# Substitutions in a nanobody against RutC

An arginine on a helix of the bacterial putative aminoacrylate peracid reductase RutC sits at the centre of this site, within reach of all three of a nanobody's binding loops (CDRs). Every structure and outcome here is computed, with no experimental confirmation.

Target sequence: MSKECFNVFDEMYKRKKFTWSDAVKKGKVIAISGTVATDENHRTLYAGDLNAQMRYIYESVKNLLEKMGASMDDVIKTTDYITPQAVPDYVKTAAIRREYFKEDSYPAATGVVVHSLLRPDWLIEIEFLAVLD

Starting nanobody: DVQLVESGGGLVQAGGSLGLSCAASGTLSNVYKVGWYRQAPGKQREMVATSTFGVFIYYADSAKGRFTISRDNAKNTVYLQMNSLKPEDTAVYYCNYRVYSSDGGSEDYWGQGTQVTVSS

Backbone model:
Amino acid sequence: MSKECFNVFDEMYKRKKFTWSDAVKKGKVIAISGTVATDENHRTLYAGDLNAQMRYIYESVKNLLEKMGASMDDVIKTTDYITPQAVPDYVKTAAIRREYFKEDSYPAATGVVVHSLLRPDWLIEIEFLAVLD
Amino acid sequence: DVQLVESGGGLVQAGGSLGLSCAASGTLSNVYKVGWYRQAPGKQREMVATSTFGVFIYYADSAKGRFTISRDNAKNTVYLQMNSLKPEDTAVYYCNYRVYSSDGGSEDYWGQGTQVTVSS
Repeated sequence: MSKECFNVFDEMYKRKKFTWSDAVKKGKVIAISGTVATDENHRTLYAGDLNAQMRYIYESVKNLLEKMGASMDDVIKTTDYITPQAVPDYVKTAAIRREYFKEDSYPAATGVVVHSLLRPDWLIEIEFLAVLD
Repeated sequence: DVQLVESGGGLVQAGGSLGLSCAASGTLSNVYKVGWYRQAPGKQREMVATSTFGVFIYYADSAKGRFTISRDNAKNTVYLQMNSLKPEDTAVYYCNYRVYSSDGGSEDYWGQGTQVTVSS
């Protein structure tokens, strides 16, 4: 089975010469890079606003999965990497997950506090794993 | 209270075009999703087009290639350009704004609807 690579912002990836893809599909498995809230120029969006950063990440991944013929229903695992600054607001993020996943069908989840992410204005980075039927 | 007002509906011949607009009558902060929905008689309301964060655009299969959603942030207005209209597009069209809050929740605002009628 050949590997298929997908990106949210193809022009940015060409200009910045990134050495990763946003998602890779091989067989039934879709591996998605850790995702943060950045625009088409790799600039941080919604600095200081965990809710907006997380919603942006979820919408970006939803859009990417749909380009691959998949959906959020195919997500079986999420892993949240959050900074200490995000901890007070993190408990409230369940409402966001209810918008993006069907009740009684939530993926397995990990949440972990890290010292920092690669940029100080990133409050959360999320890794998604999807498996097709 | 903020009210959403749709305009631009009307009667049009099959194959024609209409432009819908939706303006908010007040200030809404934290709007992250806007959309157009429609409801034909005896049917459930269905999504036609949505725009999330201004960059994630979705269309119903029945609308793809014919309809275009856009937004003018300066005018606090969202638009739906409808081309190549078909009798099956006959419905009341509603705009929707969705806002988020710091408590993680969201809230929807709906317009009252504008009638679009496409004659064969």

Numbering runs sequentially along each chain and follows no antibody scheme. The central arginine is the target's Arg55. Each trial alters the running best, initially the starting nanobody, and all substitutions are in the binder.

## Trial 1: Y58F/S106E

The binder's Tyr58 (CDR2) hydrogen-bonds to target Glu59, and its Ser106 (CDR3) to target Glu99. What happens when they become phenylalanine and glutamate?

Predicted affinity falls sharply, and no reliable pose emerges. Both substitutions remove a hydroxyl that can donate to a carboxylate, and Glu106 may also repel the target's Glu99.

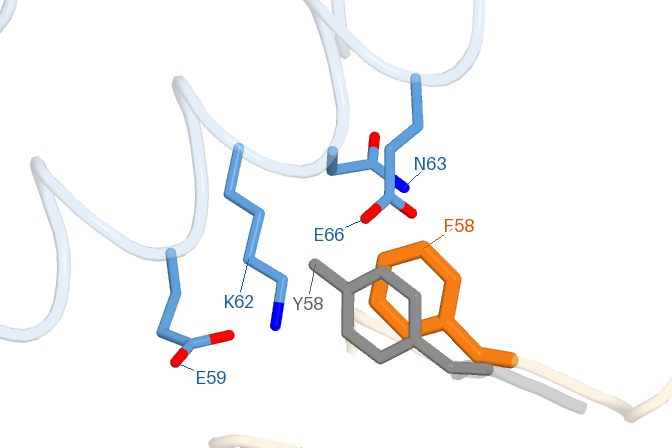
Y58F beside target Glu59, Lys62, Asn63 and Glu66, with the old side chain gray, the new one orange and target residues blue. In every panel, a dashed line is a polar contact in that particular model; the text follows the consensus of the predictions, so the two can differ.

## Trial 2: V31T/T52K

Binder Val31 (CDR1) has no consistent target contact, while Thr52 (CDR2) rests against target Glu59. How do threonine at 31 and lysine at 52 compare?

The variant ranks worse. Thr31 still finds no lasting partner, and Lys52 forms a salt bridge with Glu59. Elsewhere, binder Tyr100 and Ser101 lose their contacts with target Asn51. A small shift of the binder may offset the new charge pair.

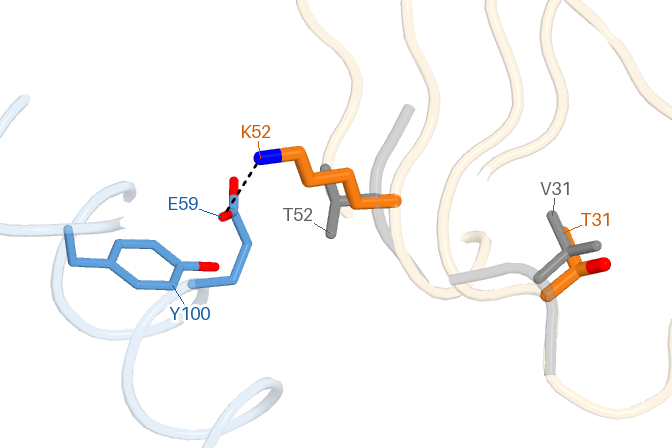
T52K and V31T with target Glu59 and Tyr100.

## Trial 3: F53M/R98Y

Binder Phe53 (CDR2) lies against target Tyr46, Arg55, Tyr56 and Glu59, and Arg98 (CDR3) grazes target Glu99. Where do methionine and tyrosine leave the design?

It ranks far worse, with no dependable placement on the target. Methionine is hydrophobic but lacks the flat ring that probably suits this tyrosine-lined patch. Losing a positive charge near Glu99 could also contribute.

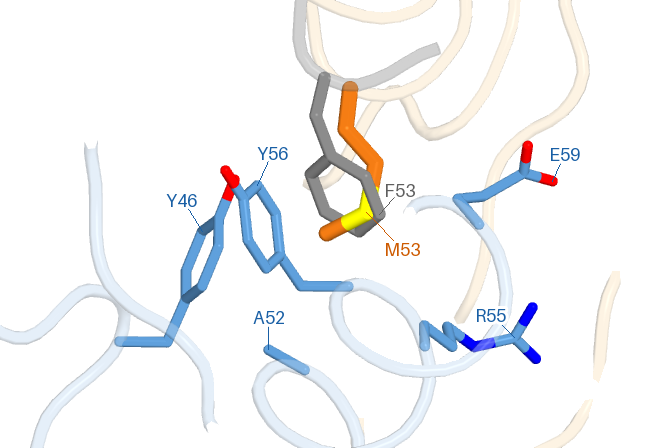
F53M among target Tyr46, Ala52, Arg55, Tyr56 and Glu59.

## Trial 4: F53Y/S102G

Binder Phe53 now gains a hydroxyl within that same patch, and Ser102 (CDR3), which brushes target Lys92, becomes glycine. What is the effect?

Predicted affinity drops steeply and the binding geometry is uncertain. The patch may lack room for the hydroxyl, or glycine may loosen CDR3.

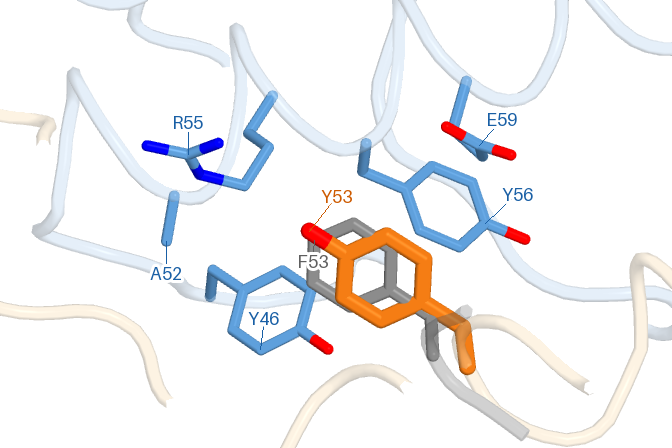
F53Y among target Tyr46, Ala52, Arg55, Tyr56 and Glu59.

## Trial 5: V55F/Y58N

In CDR2, Val55 only skims target Tyr56, while Tyr58 donates its hydrogen bond to target Glu59. How does a larger residue at 55 fare alongside a smaller one at 58?

This pair ranks far worse and yields no trustworthy pose. Asparagine can donate hydrogen bonds but is probably too short to stand in for tyrosine. Phenylalanine may also crowd its surroundings.

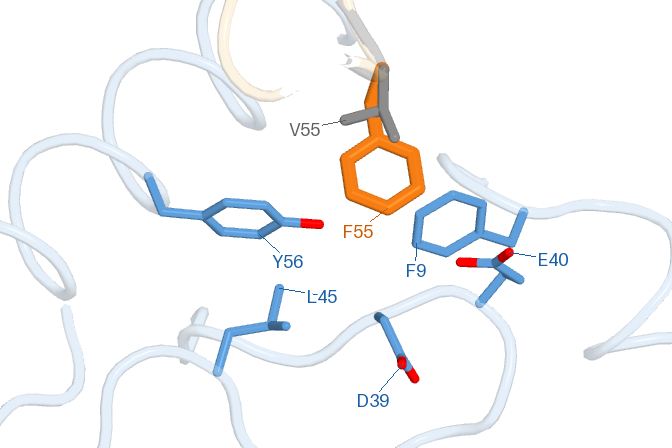
V55F near target Phe9, Asp39, Glu40, Leu45 and Tyr56.

## Trial 6: F56G/Y100K

Binder Phe56 (CDR2) covers target Tyr56, Glu59, Ser60 and Asn63. Binder Tyr100 (CDR3) hydrogen-bonds to target Asp49 and nestles against it, Asn51, Ala52 and Arg55. What follows from glycine and lysine in their places?

A large fall in predicted affinity follows, without a credible complex. Removing both rings probably sacrifices much buried surface. Lysine could pair with Asp49, but would also bring positive charge close to Arg55.

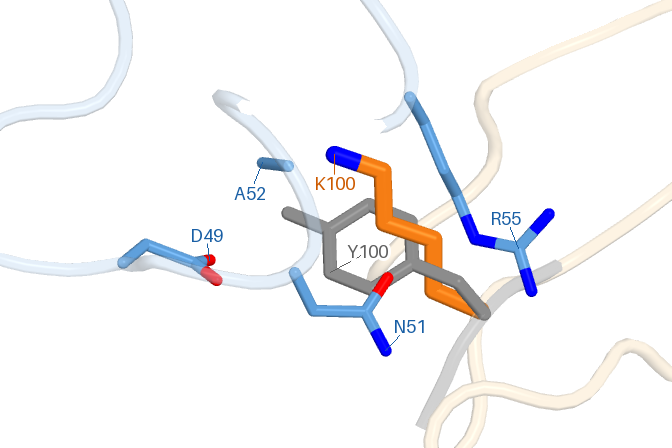
Y100K, overlaid on the earlier design's pose, with target Asp49, Asn51, Ala52 and Arg55.

## Trial 7: Y58V/S106R

Binder Tyr58 and Ser106, the hydrogen-bond partners of target Glu59 and Glu99, become valine and arginine. Which way does the ranking move?

The design ranks far worse, and its position is unresolved. Valine cannot replace the bond to Glu59. Arginine complements Glu99 in charge, but it may be too long here, or any benefit may be masked by the loss of Tyr58.

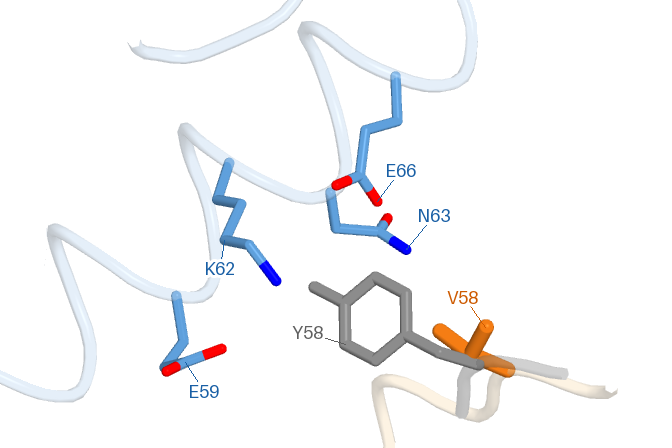
Y58V beside target Glu59, Lys62, Asn63 and Glu66.

## Trial 8: T52Y/G105S

Binder Thr52 leans on target Glu59, and the backbone of Gly105 (CDR3) hydrogen-bonds to target Arg55. What comes of enlarging them to tyrosine and serine?

Predicted affinity rises, and this variant becomes the running best. Tyr52 keeps the contact with Glu59, which binder Tyr58 now also lies against, while Phe53 slips away from that glutamate. Ser105 loses the backbone bond and only grazes target Arg55 and Ala95. The new ring may cover Glu59 more fully, but the contacts do not clearly explain the gain or assign it to either substitution.

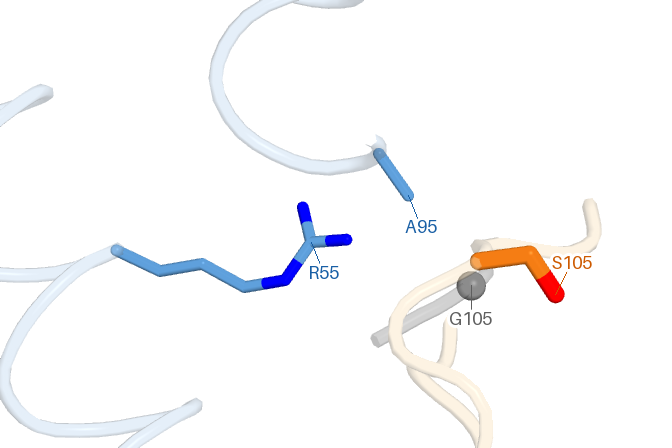
G105S next to target Arg55 and Ala95.

## Trial 9: Y52R/F56Y

The binder's new Tyr52 touches target Glu59, and its Phe56 spans target Tyr56, Glu59, Ser60 and Asn63. How do arginine at 52 and tyrosine at 56 perform?

They rank far worse, leaving the pose in doubt. As with lysine in trial 2, a positive charge at 52 does not ensure a gain despite the nearby glutamate. The added hydroxyl at 56 may also be hard to accommodate.

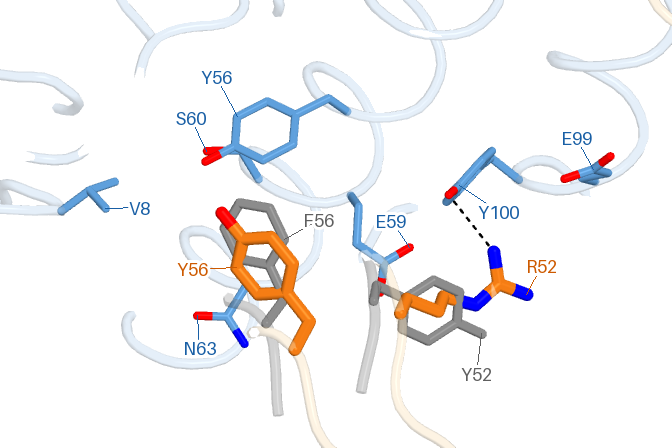
F56Y and Y52R with target Val8, Tyr56, Glu59, Ser60, Asn63, Glu99 and Tyr100.

## Trial 10: F53T/Y58L

Binder Phe53 sits against target Tyr46, Arg55 and Tyr56, and binder Tyr58 both touches and hydrogen-bonds to target Glu59. What do threonine and leucine do here?

Predicted affinity falls a long way, and no convincing arrangement appears. Threonine is probably too small to fill the ring's place, and leucine offers Glu59 no donor.

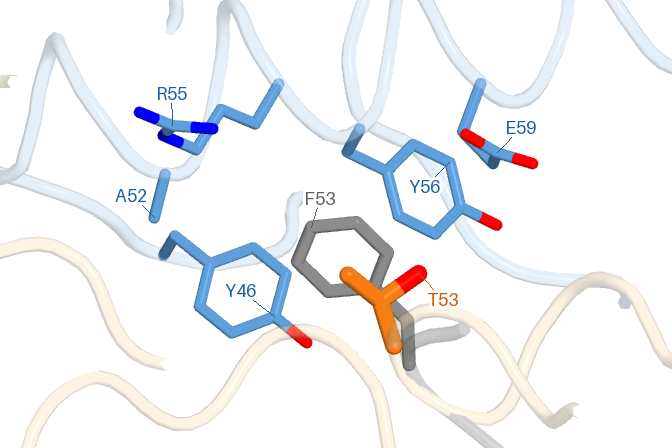
F53T, overlaid on the earlier design's pose, with target Tyr46, Ala52, Arg55, Tyr56 and Glu59.

## Trial 11: Y58F/D103E

Binder Tyr58 loses the hydroxyl that bonds to target Glu59, and Asp103 (CDR3), at the fringe of target Lys92, lengthens to glutamate. How does this pair rank?

It ranks far worse, with no reliable pose. D103E preserves charge at a marginal contact, so the missing hydroxyl is the likelier cause. Every replacement of Tyr58 agrees with that reading, although none is tested alone.

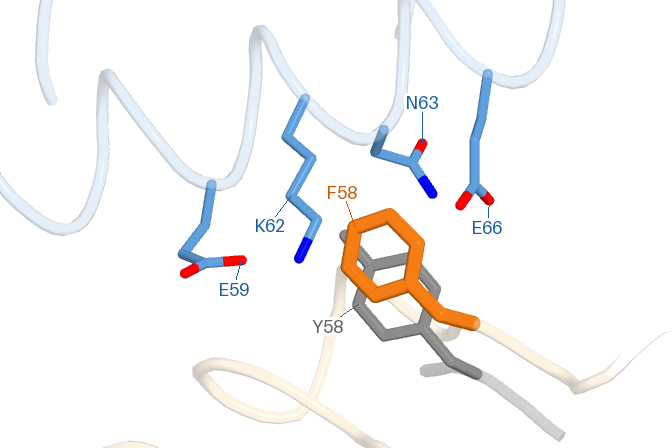
Y58F with target Glu59, Lys62, Asn63 and Glu66.

## Trial 12: Y100D/G104E

Binder Tyr100 bonds to target Asp49 and lies along Asn51, Ala52 and Arg55, while the backbone of Gly104 (CDR3) bonds to Arg55. What happens with acidic residues at both positions?

Predicted affinity plunges, and the binder has no well-defined placement. Target Arg55 and Lys92 offer positive charge nearby, but aspartate gives up the ring's surface and may repel Asp49.

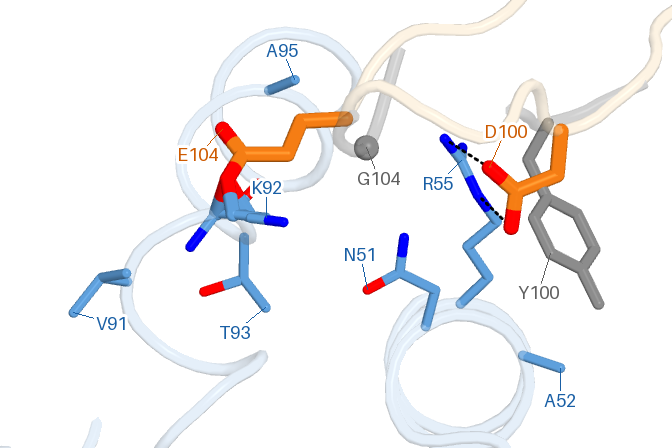
Y100D and G104E with target Asn51, Ala52, Arg55, Val91, Lys92, Thr93 and Ala95.

## Trial 13: S101K/G104A

In the running best, Ser101 (CDR3) only brushes target Asn51, and Gly104 bonds to target Arg55 through its backbone. What do lysine and alanine change?

The variant ranks better and takes over as the running best. Lys101 makes a backbone hydrogen bond to Asn51, as Ser101 does in the starting design. Ala104 keeps the bond to Arg55 and adds contact with target Lys92 and Ile96. Its methyl group plausibly fills a small gap, though either substitution could supply the gain.

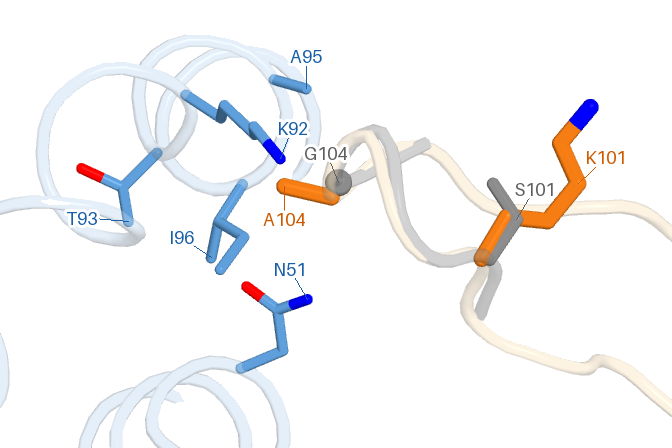
G104A and S101K with target Asn51, Lys92, Thr93, Ala95 and Ile96.

## Trial 14: Y32W/F56S

Binder Tyr32 (CDR1) rests on target Arg55 and hydrogen-bonds to both it and Glu99. Binder Phe56 covers target Tyr56, Glu59, Ser60 and Asn63. How do tryptophan at 32 and serine at 56 fare?

The pair ranks far worse and gives no dependable pose. Tryptophan lacks the hydroxyl that can both donate and accept hydrogen bonds, and serine probably leaves Phe56's patch exposed.

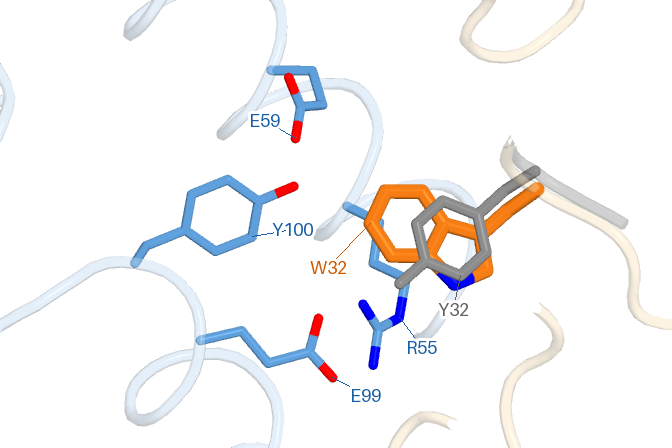
Y32W near target Arg55, Glu59, Glu99 and Tyr100.

## Trial 15: Y32W/A104I

Binder Tyr32, bonded to target Arg55 and Glu99, again becomes tryptophan. Ala104, which bonds to Arg55 and meets target Lys92 and Ile96, becomes isoleucine. What is the result?

Predicted affinity falls sharply. Trp32 still lies on Arg55 but loses both hydrogen bonds. Ile104 keeps alanine's contacts and also reaches target Asn51 and Thr93. The lost bonds probably outweigh that extra surface, although crowding by isoleucine cannot be excluded.

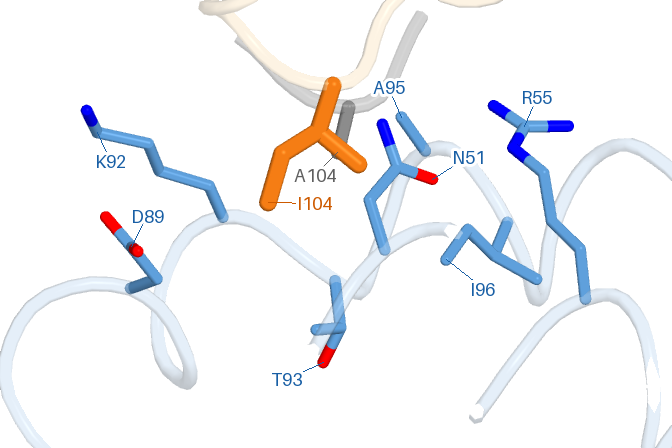
A104I among target Asn51, Arg55, Asp89, Lys92, Thr93, Ala95 and Ile96.

## The overall best design

The design from trial 13 carries T52Y/S101K/G104A/G105S and ranks far better than the start. Its predicted interface is moderately confident.

Final nanobody: DVQLVESGGGLVQAGGSLGLSCAASGTLSNVYKVGWYRQAPGKQREMVATSYFGVFIYYADSAKGRFTISRDNAKNTVYLQMNSLKPEDTAVYYCNYRVYKSDASSEDYWGQGTQVTVSS

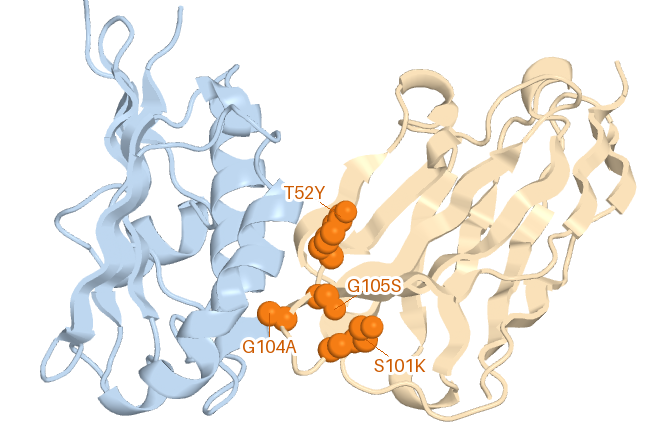
The whole final complex, with the target pale blue, the binder pale orange and side chains that differ from the start as orange spheres.

## What this target wants

The predictions favor aromatic side chains around the target helix bearing Arg55 and Glu59. Binder Phe53 and Phe56 provide nonpolar faces on either side of target Tyr56, with Val55 touching target Phe9. Binder tyrosines combine packing with hydrogen bonds: Tyr32 to target Arg55 and Glu99, Tyr58 to Glu59, and Tyr100 to Asp49. Binder Ser106 offers Glu99 a small donor.

The favored additions are tyrosine at 52 together with serine at 105, and lysine at 101 together with alanine at 104. In the resulting model, the backbones at 101 and 104 bond to target Asn51 and Arg55, and a small nonpolar side chain at 104 meets Lys92 and Ile96.

The predictions disfavor variants that drop the hydroxyls at 32 or 58, alter the phenylalanines at 53 or 56, or put charge at 52, 100 or 106. Because all substitutions come in pairs, these preferences are inferences, best supported where a position gives the same outcome with different partners.